The target is a SMODS-associated and fused to various effectors domain-containing protein from unclassified Caudoviricetes, possibly a single domain of it: MTQTPPTVYVVQENPRINYTPAEKFGIVKFLTADEYSPSQHSIRNKRILEDVIRGLANFDPDRDYIVLSGNPIVMSFAFSLVLQRKGYLKALWYQSMDRDYVEVSFNPRTVLDLAD

The starting binder is a 63-residue minibinder: MNVFDIFESGFKEMTDEELAFILEFLKAMYELYDPNEKKGRYARYFYKSLIEIVEKIQEERKQ

Co-folded model of the target and the binder:
């Protein structure tokens, strides 16, 4: 029996964003507050990716959510880590007009298993 | 309306230099995953899809 409350993983914290609307999906957890720099700062970039790995250690694709925010490199890295669990995930997409999050499922199984 | 639309929006905000860097990252990640395992194929499908998006944007910018 698992009664662990859902966790909402925000990939990169943006201090200008109010994440309160995401709290209806679960407890908000930030993976990094730093910005990945594609052109430099390899030590910081490595630390950011390590923080993402560590922060997602307990991610459960049936229970938890990912808020996609921040640099696409870091977001793609987080995606790939969670996809290795069961091959799908639930993401939250912020709707600026509604100031609210919408659940978006990503399941490559529907493409890879039924493609043609 | 899918997660790839979110990624594409982020890529379109990047400079040409940033796109070149991220393309190298995506290709390296694609090669890290084992194609002989189902979980590896899910990640490879994901990264291949992102690679195609970035390459489409780069081609569009060449005009």

The site centers on a target helix bearing P72, I73, S76, F77, F79, S80, L83 and Q84. Around it lie the target's strand residues W93 and F106, loop residues P38, L68 and G87, and a helical stretch with P108, R109, L112 and D113. The binder meets this largely hydrophobic surface with three helices. All structures and binding effects described here come from computation; none has been measured. Each mutant is compared with the parent, meaning the best design so far.

The first mutant is G10→V/F21→D. Binder G10, in helix 1, only grazes target P72, while F21, in helix 2, lies against target P38 and I73. The predicted effect is strongly positive, and this mutant becomes the parent. V10 now rests on P72, and D21 keeps the contact with P38 but leaves I73. Valine plausibly supplies nonpolar surface that glycine lacks, though the two mutations cannot be credited separately.

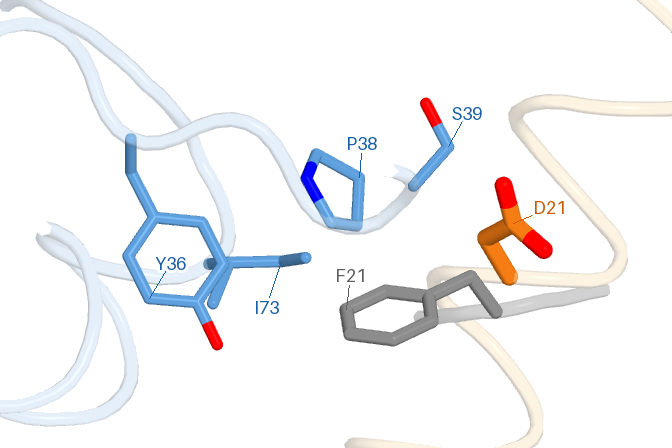
F21→D near target Y36, P38, S39 and I73, with the old side chain in gray, the new one in orange and target residues in blue. Dashes in these pictures mark polar contacts in a single prediction; some don't hold up in repeat predictions, and the text doesn't count them.

Y33→R alters a binder loop tyrosine that lies against target S80 and Q84 and hydrogen bonds to both. The mutant comes out behind in the prediction. Arginine retains the hydrogen bonds but loses the packing with S80, and binder Y47 gives up bonds to the target's S76 side chain and F77 backbone. The cost may lie in this local rearrangement rather than in the charge itself.

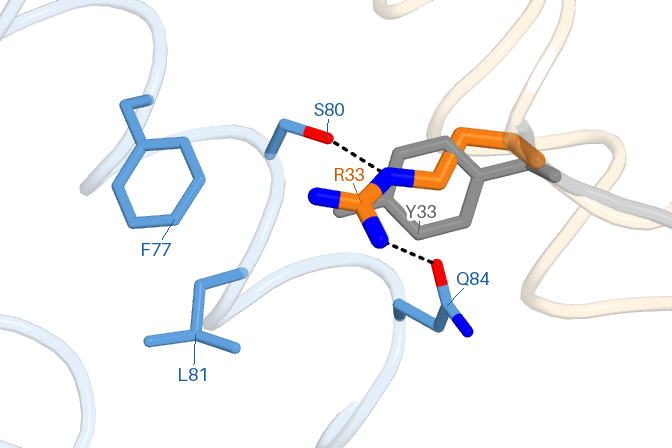
Y33→R beside target F77, S80, L81 and Q84.

F4→Y adds a hydroxyl to a ring in binder helix 1 that touches target F106. The mutation is computed to be unfavorable. Tyrosine still meets F106, so the contacts offer little explanation; possibly the hydroxyl is partly shielded from water without gaining a partner.

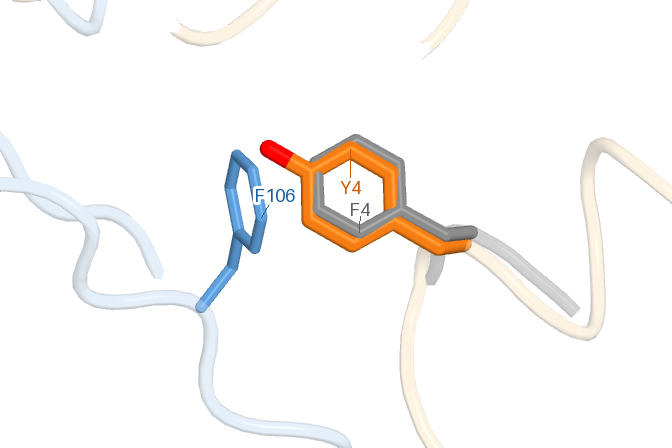
F4→Y next to target F106.

In binder helix 3, Y42→K replaces a tyrosine that nestles among target G87, R109 and L112 and hydrogen bonds to D113. The modelled interface deteriorates severely, and the binder can no longer be placed reliably. Lysine lacks a broad ring to cover this patch and would bring positive charge near R109, either of which could contribute.

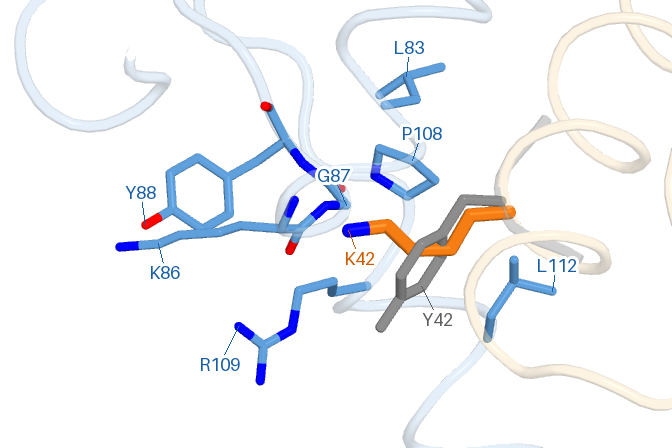
Y42→K, overlaid on the parent's pose, with target G87, R109, L112 and their neighbors.

F46→L/Y47→K changes adjacent aromatics in binder helix 3. F46 contacts target S76, F79, L83 and F106, while Y47 lies over S76 and S80, hydrogen bonding to both and to the F77 backbone. The pair is predicted to be deleterious. L46 keeps the hydrophobic partners and exchanges S76 for S80. K47 still bonds to both serines, but loses the F77 bond and the packing with S80. Reduced nonpolar coverage is a reasonable explanation, although either mutation could be responsible.

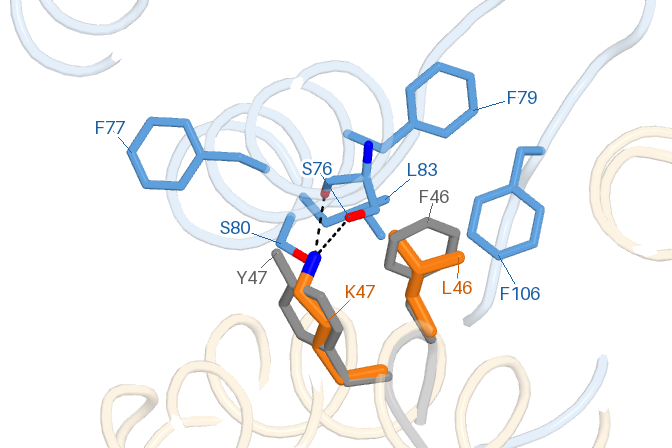
F46→L/Y47→K facing target S76, F77, F79, S80, L83 and F106.

Y42→Q puts an uncharged amide in place of the binder tyrosine that contacts target G87, R109, L112 and D113. The predicted effect is strongly negative, again leaving the binding position uncertain. Since a neutral side chain fares like lysine, loss of the tyrosine itself, with its ring and hydroxyl, is the likelier cause in both cases.

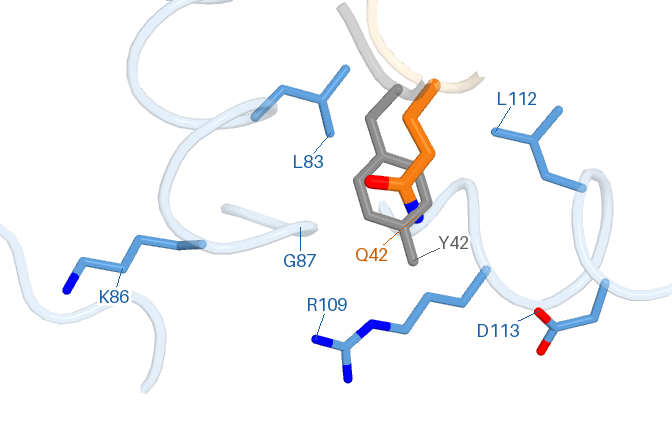
Y42→Q with target G87, R109, L112, D113 and their neighbors.

M29→Q affects a methionine in binder helix 2 that leans on target F77. The modelled interface improves, and Q29 is carried forward. Glutamine only brushes F77, while binder K39 gains contact with target K86 and G87, and Y47 loses some hydrogen bonds. These mixed shifts give no clear reason for the gain, but suggest that methionine's contact is dispensable.

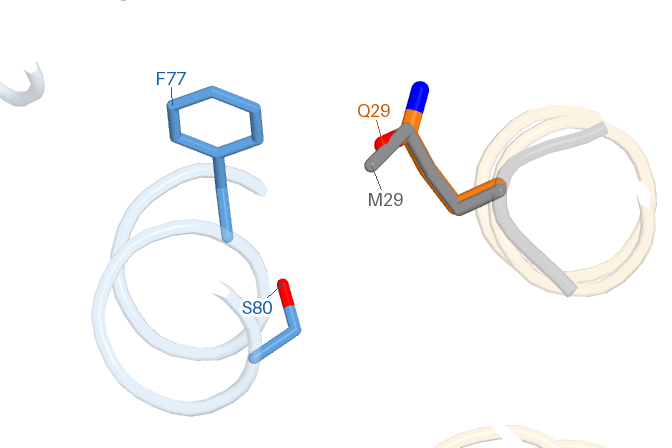
M29→Q near target F77 and S80.

I22→A shortens a side chain in binder helix 2 that touches target P72 and I73. This mutant comes out ahead in the prediction and becomes the parent. Alanine still reaches I73, and binder F7 regains a contact with P72 that it lost in the preceding step. The smaller residue may let the helices settle more comfortably around the proline.

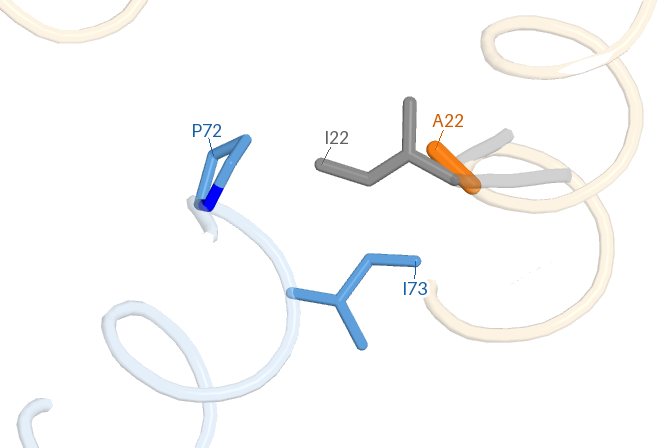
I22→A opposite target P72 and I73.

I6→F/Y47→L combines changes in binder helices 1 and 3. I6 contacts target L68 and W93, and Y47 both covers and hydrogen bonds to target S76 and S80. The pair is computed to be favorable, and both mutations are kept. F6 extends to target S69, while binder M1 and D5 pick up target Q95 and W93, respectively. L47 touches only S80 and makes no hydrogen bonds. The tyrosine's polar contacts thus appear expendable, and a compact hydrophobe may fit better, though this mutant alone cannot apportion the gain.

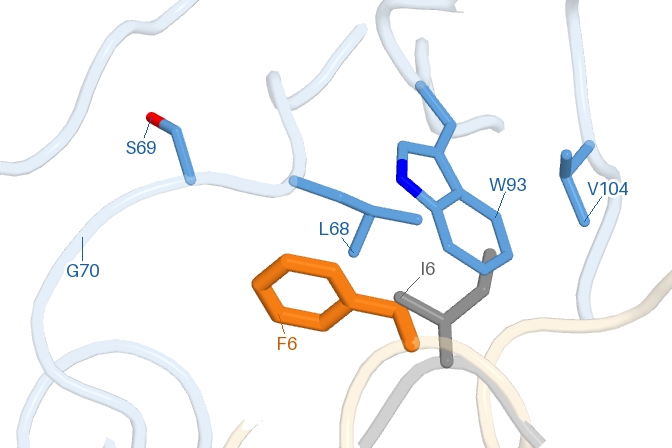
I6→F among target L68, S69, G70, W93 and V104.

A43→V enlarges an alanine in binder helix 3 that sits against target S80. The mutation is predicted to be neutral, so the parent stays. Valine also reaches target L83 and Q84, but binder Y33 loses its hydrogen bonds to target S80 and the L81 backbone. The gain and loss may cancel.

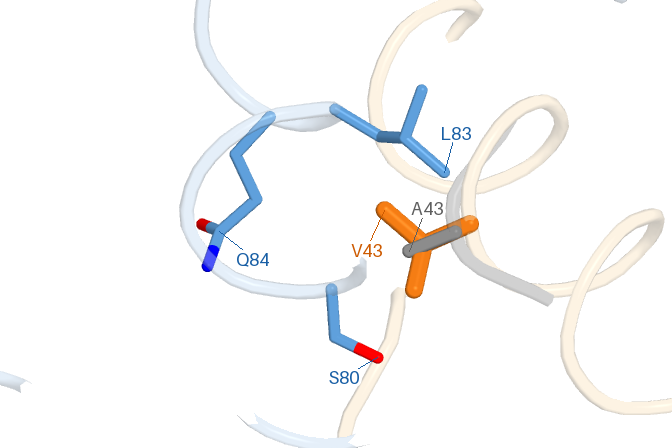
A43→V facing target S80, L83 and Q84.

F6→S removes the binder ring that contacts target L68, S69 and W93. The prediction is essentially unchanged, and F6 is retained. Serine still touches L68 and W93. Bulk here seems to matter little, which points to Y47→L as the likelier source of the gain from I6→F/Y47→L.

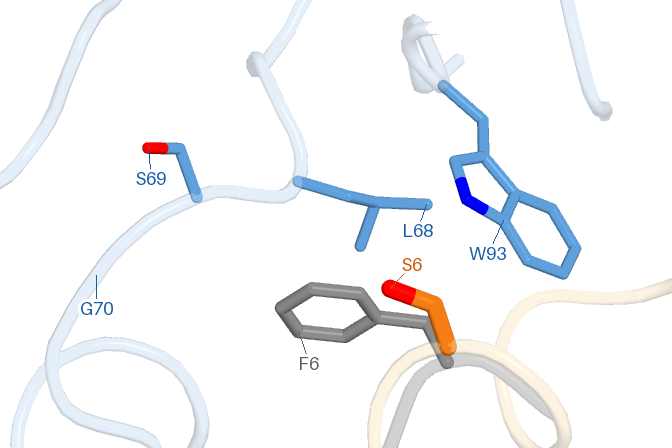
F6→S beside target L68, S69, G70 and W93.

V10→T/D21→N alters the binder residues resting on target P72 and P38, respectively. The predicted effect is negligible, and neither is adopted. Both contacts persist, and N21 adds a hydrogen bond to the P38 backbone. Each replacement resembles its predecessor in shape, which probably explains the tolerance; a negative charge at position 21 seems unnecessary.

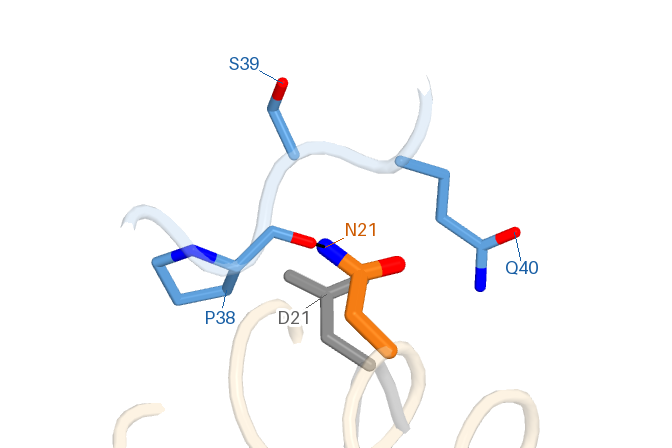
D21→N near target P38, S39 and Q40.

L26→Y places an aromatic ring in binder helix 2, where leucine makes only glancing contact with target S76. The mutant comes out level in the prediction and is set aside. Tyrosine lies against S76 and hydrogen bonds to the target's P72 backbone, but binder F7 loses target F79. The new interactions may simply replace an existing one.

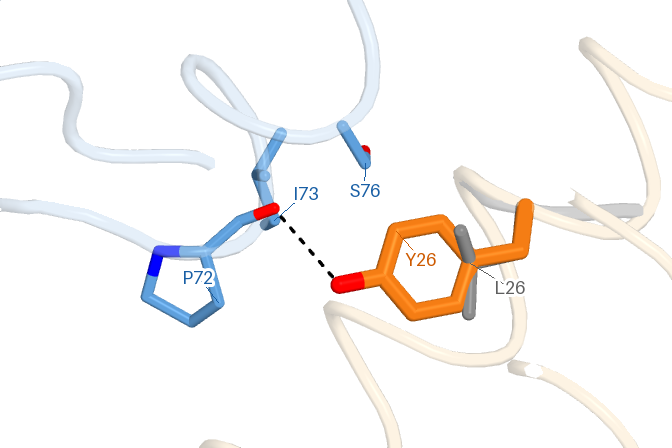
L26→Y with target P72, I73 and S76.

In D21→Q/Y33→L, the original binder aspartate touches target P38, while the tyrosine lies against target S80 and Q84 and bonds to S80 and the L81 backbone. The pair is computed to make little difference, so the parent stands. Q21 keeps P38, and L33 keeps only Q84. Unless the mutations offset each other, the hydrogen bonds from position 33 contribute little in this parent.

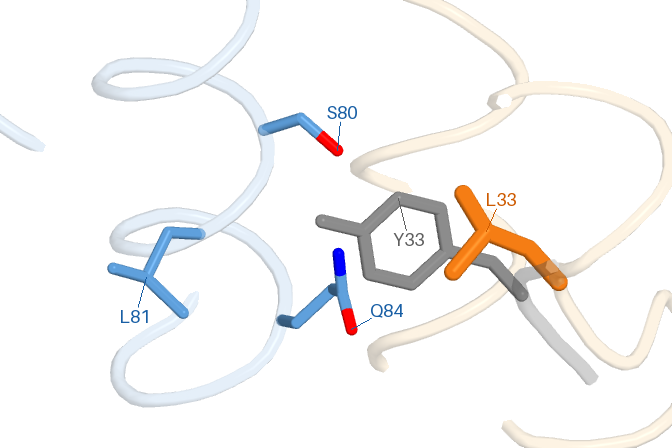
Y33→L beside target S80, L81 and Q84.

L47→W substitutes the largest aromatic for the binder leucine that touches target S80. The mutation is predicted to be highly deleterious. Tryptophan contacts target S76, F77 and S80, but binder D21, A22 and F25 lose their respective contacts with target P38, I73 and F77. The bulky ring probably wedges helix 2 away from the target, gaining local contact at the expense of the wider fit.

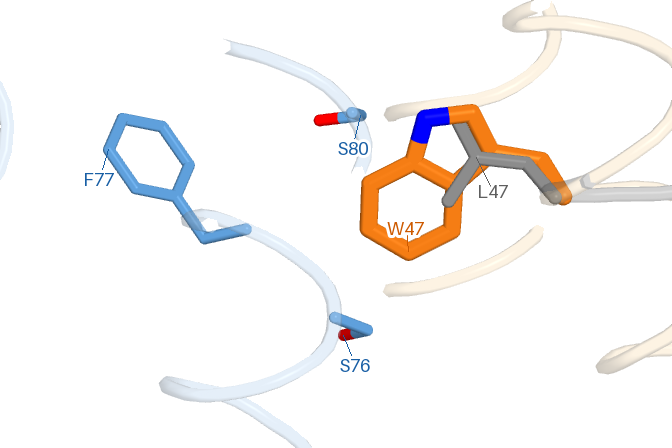
L47→W against target S76, F77 and S80.

M1→Y/K39→M changes the binder's first residue, which touches target W93 and Q95, and a helix 3 lysine that runs along target Q84, R85, K86 and G87. The modelled interface neither improves nor deteriorates appreciably, and the parent is kept. Y1 adds target V102, while M39 loses R85. Both positions lie toward the rim, where side chains probably have room to adapt.

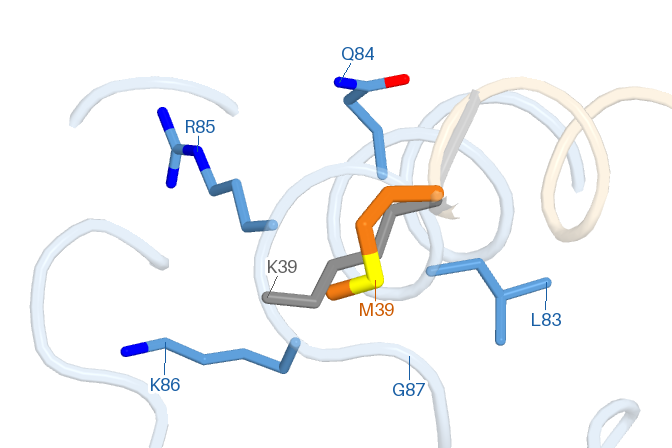
K39→M alongside target L83, Q84, R85, K86 and G87.

Y33→K replaces the binder loop tyrosine that contacts target S80, L81 and Q84. The mutation is predicted to be neutral and is not carried forward. Lysine touches only S80, without hydrogen bonding, while binder A43 and L50 gain target Q84 and S76, respectively, perhaps in compensation. Arginine was tried in an earlier parent, so its poorer result may reflect either its shape or its different surroundings.

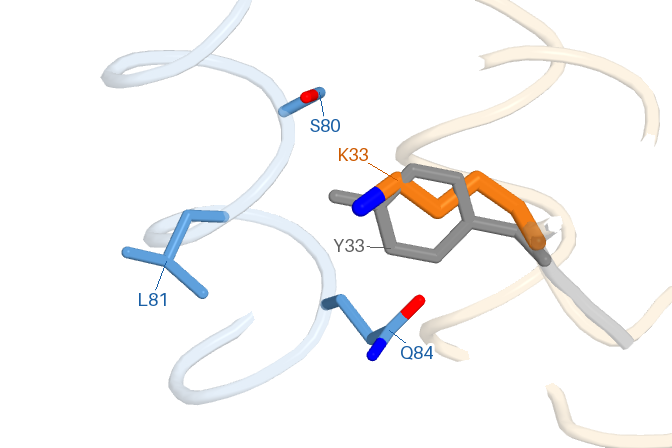
Y33→K near target S80, L81 and Q84.

The best design overall is the one reached with I6→F/Y47→L. It carries I6→F/G10→V/F21→D/I22→A/M29→Q/Y47→L, comes out far ahead of the starting binder in the prediction, and has a confidently modelled interface.

Its sequence is: MNVFDFFESVFKEMTDEELADALEFLKAQYELYDPNEKKGRYARYFLKSLIEIVEKIQEERKQ

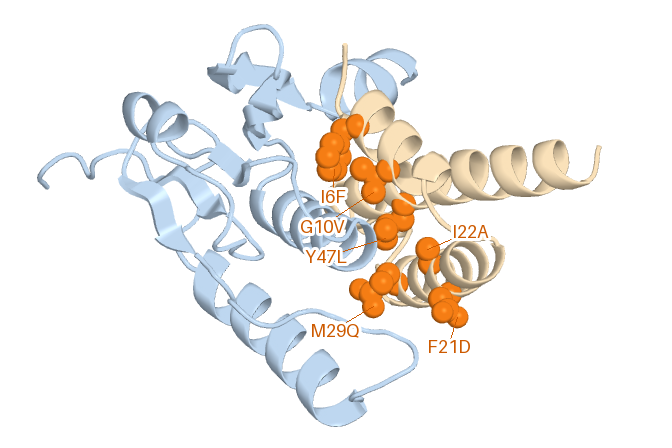
The final complex, with the target in pale blue, the binder in pale orange and side chains that differ from the start as orange spheres.

For this target, the predictions favor close nonpolar coverage of the central helix, anchored by aromatic side chains. The clearest preference is for tyrosine at binder position 42, against target G87, R109 and L112 and bonded to D113; lysine and glutamine are to be avoided there. Phenylalanine is preferred to tyrosine at position 4, beside target F106. Binder F7, F25 and F46 cover the hydrophobic face formed by target P72, I73, F77, F79 and L83, although none was varied alone.

Between these rings, modest side chains fare well in the models: valine or threonine at binder position 10 over target P72, alanine at 22 against I73, and leucine at 47 over S80, where tryptophan is strongly disfavored. Polar residues suit position 21 near target P38, and glutamine suits 29 near F77. Binder positions 1, 6, 26, 39 and 43 accept the alternatives tried, as does 33 apart from arginine. Extra contacts and hydrogen bonds are no guarantee of a predicted gain, especially when they displace neighbors that already fit.